# Editing a nanobody against a putative gamma-glutamylcyclotransferase

The starting design was a nanobody (VHH) modelled against a putative gamma-glutamylcyclotransferase from Prolixibacteraceae. All structures and binding effects described here were computed, and none was measured.

Target sequence: MADPWLFSYGTLSEPEYIQRLLKRLPAYKPGSLEGYGLYQHPGNGYLFVKPQLGSRVEGQLFRVSWRELELIDCWEDVPLYQRELLRIQTGPGQWVEAFVYTQKASNGVPATSENLKRRQEILNDLDSFLESMRRGGFFK

Starting design: QLQLVESGGGLVQAGGSMRLSCAASRNYFFKEMGWHRQAPGKQRELVAKIENERTDYADSVKGRFTISRDNTKNTVYLQMNSLKVEDTAVYYCAARGLKYPEDYWGQGTQVTVSS

A model of the two together, with the target as the first chain:
Amino acid sequence: MADPWLFSYGTLSEPEYIQRLLKRLPAYKPGSLEGYGLYQHPGNGYLFVKPQLGSRVEGQLFRVSWRELELIDCWEDVPLYQRELLRIQTGPGQWVEAFVYTQKASNGVPATSENLKRRQEILNDLDSFLESMRRGGFFK
Amino acid sequence: QLQLVESGGGLVQAGGSMRLSCAASRNYFFKEMGWHRQAPGKQRELVAKIENERTDYADSVKGRFTISRDNTKNTVYLQMNSLKVEDTAVYYCAARGLKYPEDYWGQGTQVTVSS
Repeated sequence: MADPWLFSYGTLSEPEYIQRLLKRLPAYKPGSLEGYGLYQHPGNGYLFVKPQLGSRVEGQLFRVSWRELELIDCWEDVPLYQRELLRIQTGPGQWVEAFVYTQKASNGVPATSENLKRRQEILNDLDSFLESMRRGGFFK
Repeated sequence: QLQLVESGGGLVQAGGSMRLSCAASRNYFFKEMGWHRQAPGKQRELVAKIENERTDYADSVKGRFTISRDNTKNTVYLQMNSLKVEDTAVYYCAARGLKYPEDYWGQGTQVTVSS
């Protein structure tokens, strides 16, 4: 089974952060998700997408393993967030299918730069998450 | 689905000790875990919470209760010492994931402190 594409539009769209999570930097390229809008949760600074006609979301496609996708599911709070297979535009008339984490029922606000988490907060969250997964036996 | 399951409640005499446990039914990362309680006829109140290594306690339990967390078992504990009759309540485990803002709640466990 071929390795999937992940489309990331928030924290994991930054190479430094996905590299920290996965302990490697997957192959990556830009992409766009049509028909979705970008939102943020009040107070925690993390982003999500949900359907919004006429909107688009810019992000990064990463070539990840299925095992890595299981870890990303835990980071993304699956099943609270939905993992969907959607088409991502990579150029004029060109697209790939990629997994996208979405949240249709959430009542976030449209994303702005004003409430985004700082780099050190994100690194702390990633490190705490990875330690929890290690102690819980995920990497055995 | 994901559940928080409390244990360790029951009857104890005043001045005694009791330890509550709360475990998640699946291997899941919670950024914050904690305990709330609700006495008869009163509103639910925060007792203690833990995020990473930071702890926070209600004034009424400071010095008597200790919250701790075992990430290898995905479990949070509440050690309750020097128990008073006023500590009688249903104790609820609560937890919050990393990115989703809603709290997860357990079903509650009864703690009864007799004089």

Numbering runs sequentially along each chain, without an antibody scheme. The binder's CDR3 lay along the target loop around Asp77, hydrogen bonding to that residue through backbone contacts at Leu98, Lys99 and Tyr100. From CDR1, Tyr28 reached the same aspartate, while Phe29 and Lys31 met the target helix carrying Asp125, Phe129 and Ser132. Asn52 in CDR2 and Asn71 in the framework also touched that helix.

## CDR1 and CDR3 against the target helix and loop

The first variant, Phe29→Met in CDR1, was a poorer predicted binder than the starting baseline. The phenylalanine had rested against target Phe129 and Ser132. The model could not place the variant reliably, so the loss of an aromatic pairing was only a possible explanation.

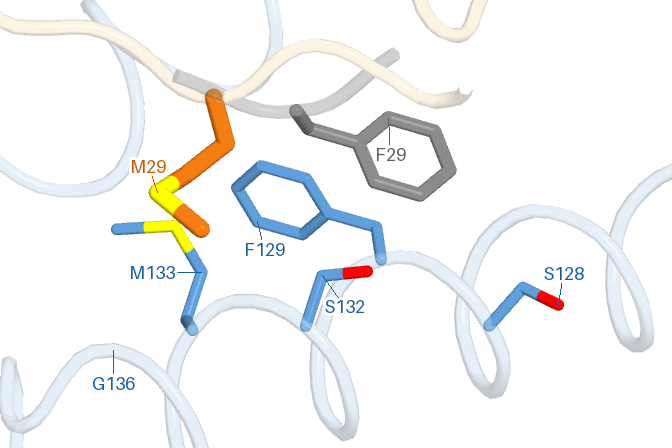
Phe29→Met near target Phe129, Ser132 and Met133, with the old side chain in gray, the new one in orange and target residues in blue. Each close-up shows one of several predicted models, with close polar atoms joined by dashes; a bond that most other predictions lack is treated as absent in the text.

Pro101→Ala with Tyr104→Arg, both in CDR3, gave a predicted loss. The proline had touched target His41 and the tyrosine target Leu80, but the new contacts were uncertain. Loosening the loop or putting a charge beside a leucine could each have hurt, and the pair did not separate the two effects.

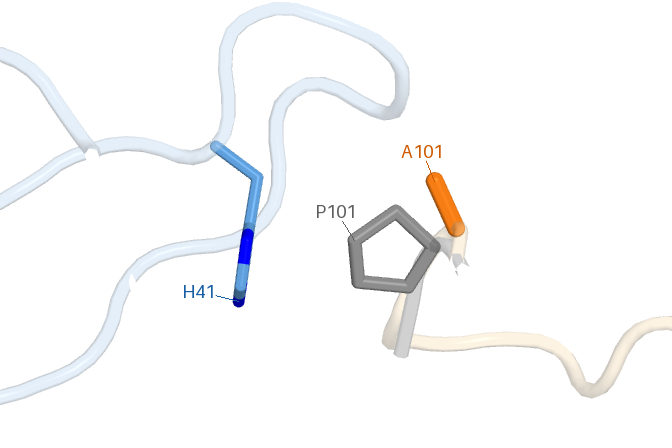
Pro101→Ala beside target His41.

With Phe29→Val and Tyr100→Leu, predicted affinity decreased. Both edits removed rings, one facing target Phe129 and Ser132, the other lying against target Leu80 and Gln103. The smaller side chains may have covered these surfaces less well, though no dependable complex emerged to show it.

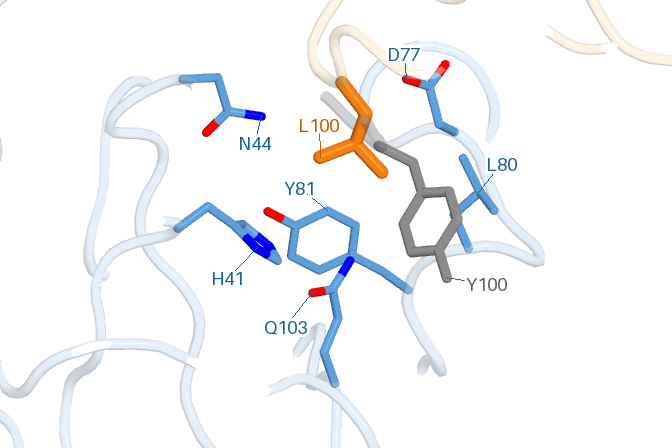
Tyr100→Leu among target Asp77, Leu80, Tyr81 and Gln103.

Tyr28→Phe in CDR1 left predicted affinity about the same. Removing the hydroxyl cost a hydrogen bond to target Asp77, but the ring stayed against that residue and reached target Pro79. CDR3 lost the Leu98 backbone bond to target Asp77 and some packing against target Glu76 and Gln103. Gains and losses may have cancelled, and the edit was not kept.

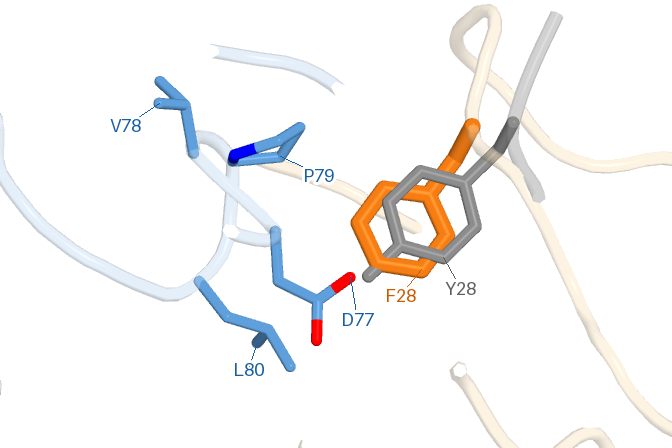
Tyr28→Phe beside target Asp77, Val78, Pro79 and Leu80.

Phe29→Leu made the design less likely to bind, by the model. Leucine preserved the hydrophobic character facing target Phe129 and Ser132, yet the binding geometry became uncertain. Together with the methionine result, this suggested that hydrophobicity alone could not replace the ring in the starting design.

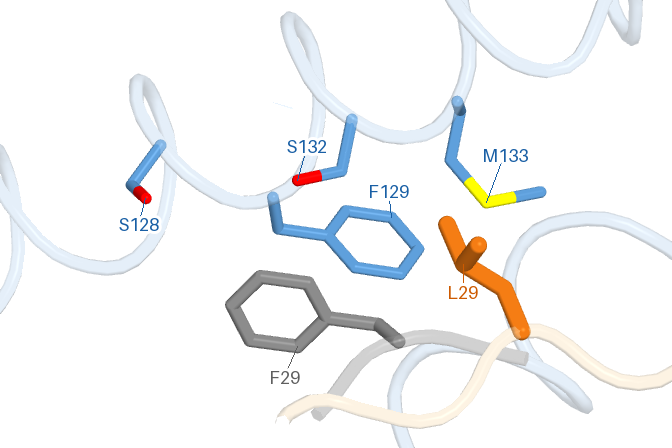
Phe29→Leu near target Phe129, Ser132 and Met133.

Pro101→Tyr produced a predicted loss. The proline had sat against target His41, and the tyrosine's position could not be established. A much larger side chain may have fitted poorly, or CDR3 may have needed proline's restraint on its backbone.

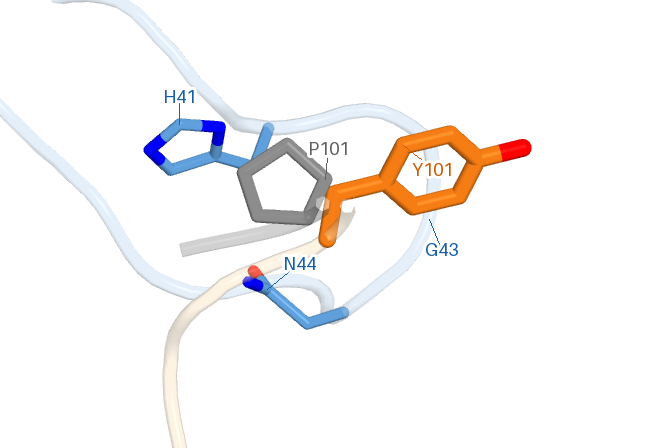
Pro101→Tyr near target His41, Gly43 and Asn44.

## The surface around target Trp75 and Phe129

Leu98→Pro in CDR3 decreased predicted affinity. Leucine had contacted target Trp75 and Asp125 and made a backbone hydrogen bond to target Asp77. Proline has little reach and no amide hydrogen, so it could have disturbed both roles, although the model offered no reliable arrangement to inspect.

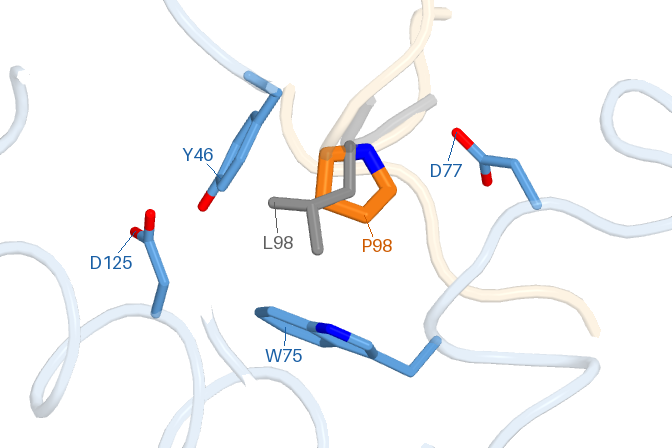
Leu98→Pro among target Tyr46, Trp75, Asp77 and Asp125.

Leu98→Val brought no clear change in predicted affinity. Valine retained target Trp75 and the backbone bond to target Asp77, while trading target Asp125 for Phe129. Elsewhere, binder Phe29, Asn52 and Glu53 gained contacts with target Met133, Ser132 and Arg135, respectively. These additions did not explain the flat outcome, and the starting design remained the baseline.

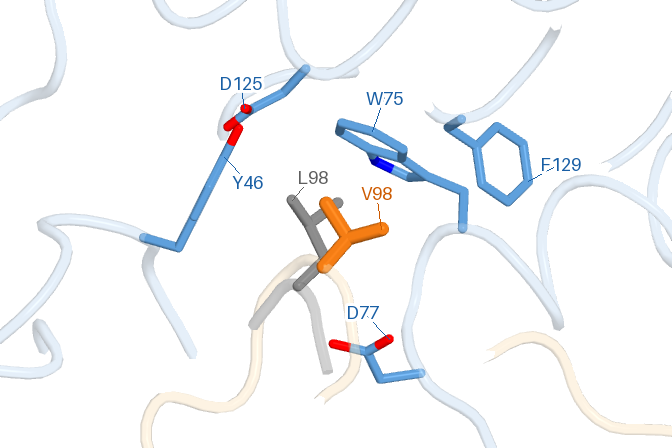
Leu98→Val among target Trp75, Asp77, Asp125 and Phe129.

Phe29→Met together with Leu98→Phe gave a predicted gain, and this variant became the baseline. Phe98 kept the contacts with target Trp75 and Asp77 and met target Ser128 and Phe129 in place of Asp125. Met29 lay against target Ser132 and Met133, no longer touching Phe129. Binder Glu51 and Asn52 gained hydrogen bonds to target Ser128, and Asn52 reached target Glu131, while Tyr100 lost target Gln103.

The new ring at position 98 may have taken over the aromatic pairing with target Phe129, making methionine suitable at position 29. Leu98→Phe was not tried alone, so the gain belonged to the pair.

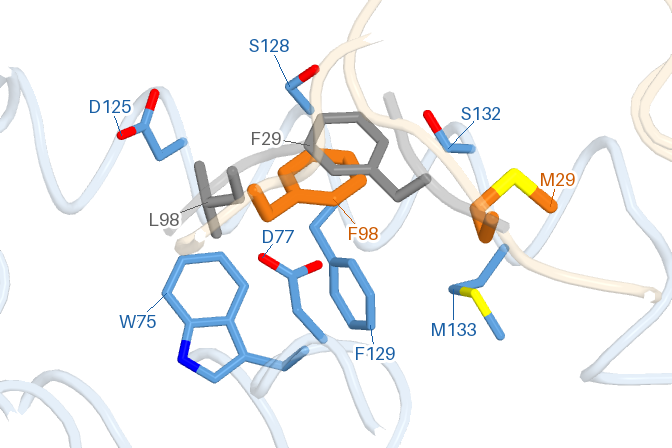
Leu98→Phe and Phe29→Met with target Trp75, Phe129, Ser132 and Met133.

Gly97→Glu combined with Phe98→Pro caused a large predicted loss. Gly97 had only grazed target Asp77, so glutamate may have brought crowding and a like charge there. Proline also removed the ring spanning target Trp75, Ser128 and Phe129. Without a trustworthy structure, neither explanation could be checked.

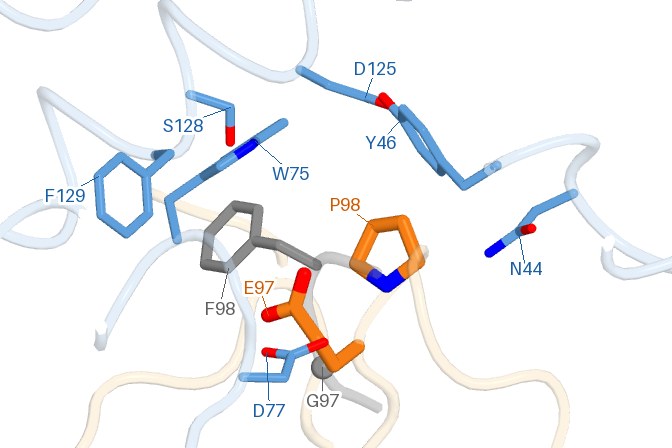
Phe98→Pro and Gly97→Glu, laid onto the earlier design's pose, near target Trp75, Asp77 and Phe129.

## Around target Leu80 and along the Ser128–Arg135 helix

Tyr104→Phe in CDR3 increased predicted affinity and was carried forward. Both rings contacted target Leu80, and dropping the hydroxyl may have suited that nonpolar neighbour. The contacts did not really account for the gain, since the only new feature was a normally unfavorable approach of binder Lys31 to target Lys117.

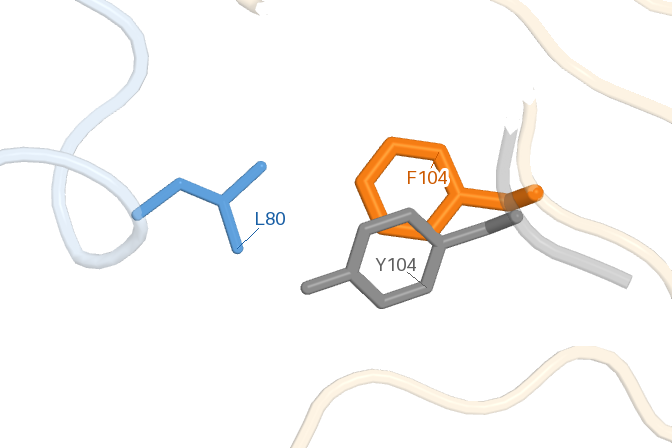
Tyr104→Phe beside target Leu80.

Asn52→Arg in CDR2 made a far poorer predicted binder. Asparagine had hydrogen bonded to the backbones and side chains of target Ser128 and Ser132 while touching target Glu131. The variant could not be positioned with confidence, but a long, charged side chain seemed unlikely to reproduce that short-range network.

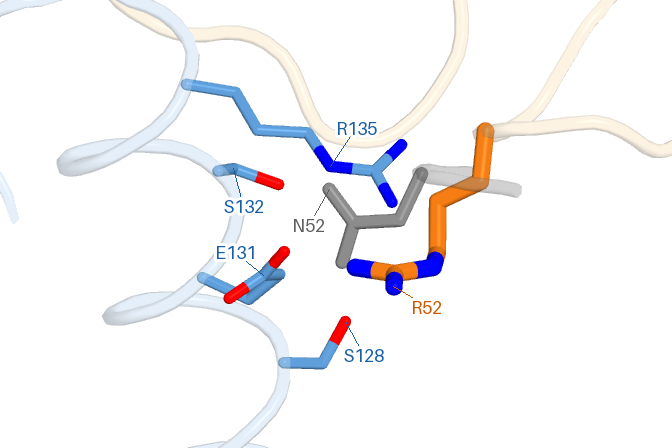
Asn52→Arg near target Ser128, Glu131, Ser132 and Arg135.

Tyr28→Phe, applied to the current baseline, yielded a predicted gain and was kept. Tyrosine had hydrogen bonded to target Asp77 and touched both it and Leu80. Phenylalanine gave up the bond but lay along target Asp77, Val78, Pro79 and Leu80. The Phe98 backbone bond to target Asp77 was regained, and binder Lys31 no longer approached target Lys117. The same edit had been neutral earlier, so its value apparently depended on the surrounding residues.

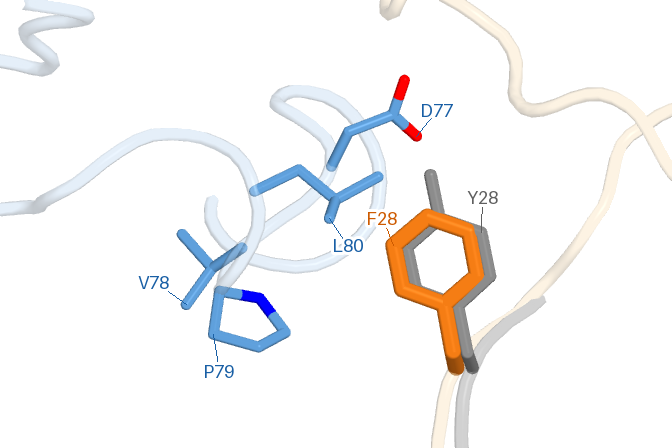
Tyr28→Phe alongside target Asp77, Val78, Pro79 and Leu80.

Predicted affinity decreased with Met29→Phe, which restored the starting residue. The ring retained target Met133 but exchanged target Ser132 for Cys74, and it did not recover its original contact with target Phe129. This fitted the idea that Phe98 now occupied that surface, leaving a space better suited to flexible methionine. Met29 stayed.

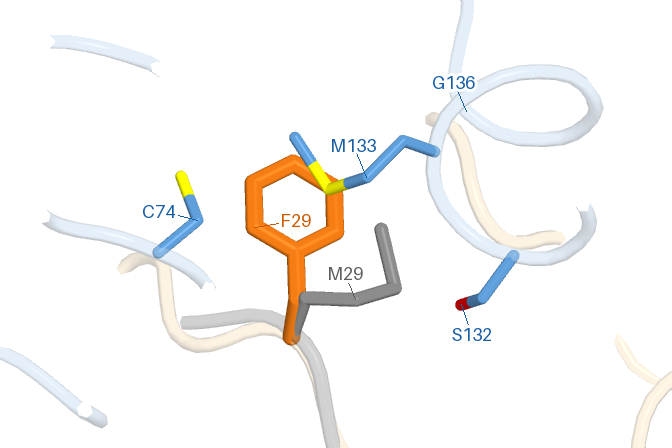
Met29→Phe among target Cys74, Ser132, Met133 and Gly136.

Glu53→Asp in CDR2 was about as likely to bind as the baseline, by the model. Either acid formed a salt bridge with target Arg135, suggesting that side-chain length mattered little here. Neighbouring Asn52 lost its bond to the backbone of target Ser132, and the edit was not adopted.

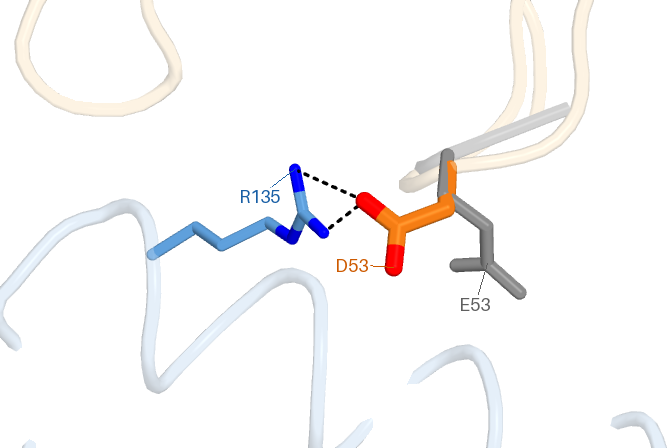
Glu53→Asp beside target Arg135.

## The CDR2 and CDR3 contacts

Asn52→Lys with Tyr100→Val sharply decreased predicted affinity. Lysine replaced the amide that bonded to target Ser128 and Ser132, and valine replaced the ring against target Leu80 and Tyr81. Either could have been costly, but the complex was too uncertain to divide the blame.

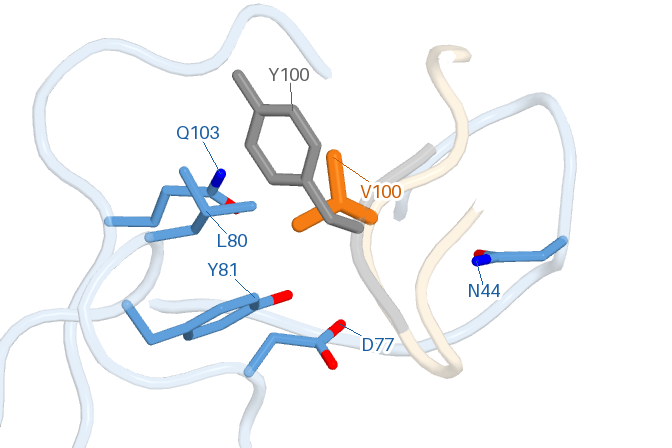
Tyr100→Val among target Asp77, Leu80, Tyr81 and Gln103.

Phe98→Pro on its own gave a large predicted loss, showing that proline was damaging without Gly97→Glu. No credible placement emerged. The likely costs were the ring's contacts with target Trp75, Ser128 and Phe129, and the backbone geometry needed to bond with target Asp77.

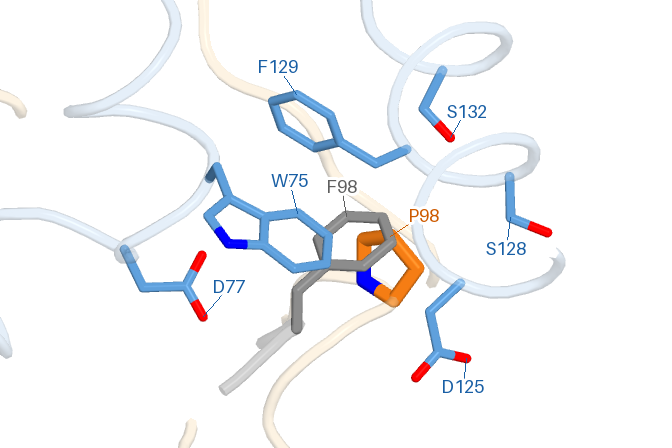
Phe98→Pro among target Trp75, Asp77, Ser128 and Phe129.

Asn52→Ser resulted in a poorer predicted binder. Serine only brushed target Ser128, Glu131 and Ser132, losing asparagine's hydrogen bonds and its contact with target Arg135. Binder Glu51 also came near the like-charged target Asp125, and Lys99 lost target Trp75. Serine seemed too short for a site where arginine had seemed too long, and Asn52 stayed.

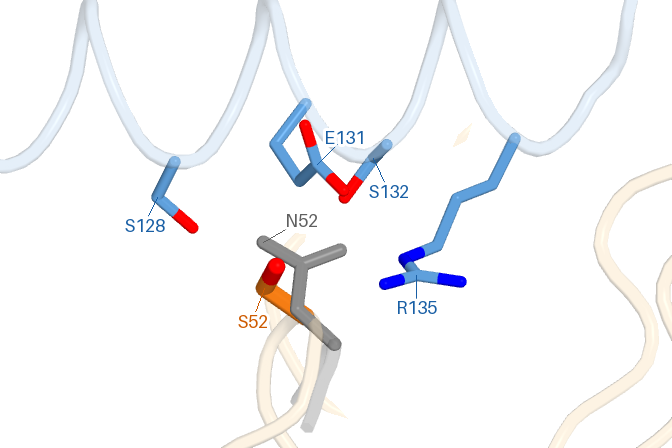
Asn52→Ser near target Ser128, Glu131, Ser132 and Arg135.

## The whole interface

The best design carried Tyr28→Phe, Phe29→Met, Leu98→Phe and Tyr104→Phe. It was a far better predicted binder than the start, with moderate confidence in its modelled interface.

Final design: QLQLVESGGGLVQAGGSMRLSCAASRNFMFKEMGWHRQAPGKQRELVAKIENERTDYADSVKGRFTISRDNTKNTVYLQMNSLKVEDTAVYYCAARGFKYPEDFWGQGTQVTVSS

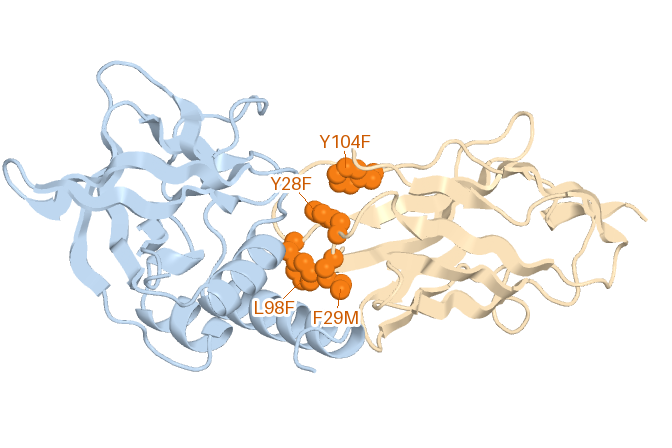
The final complex, with the target in pale blue, the binder in pale orange and side chains that differ from the start as orange spheres.

The predictions favored a binder that held both the target's Asp77–Tyr81 loop and its Asp125–Gly136 helix. On the loop, they preferred phenylalanine to tyrosine at binder position 104 and, once the other edits were present, at position 28. Binder residues 98 to 100 supplied backbone hydrogen bonds to target Asp77, with Tyr100 covering target Leu80 and Tyr81 and Pro101 meeting target His41. Between target Trp75 and Phe129, the favored arrangement was an aromatic Phe98 accompanied by a flexible Met29 against target Ser132 and Met133.

On the helix, the model favored the compact amide of Asn52 for bonding to target Ser128 and Ser132, and accepted either acid at position 53 opposite target Arg135. Binder Lys31 and Lys99 formed salt bridges with target Asp125 and Glu76, though neither was varied. The predictions argued against proline at 98, tyrosine at 101, a long basic or very short side chain at 52, and phenylalanine at 29 in the design carrying Phe98.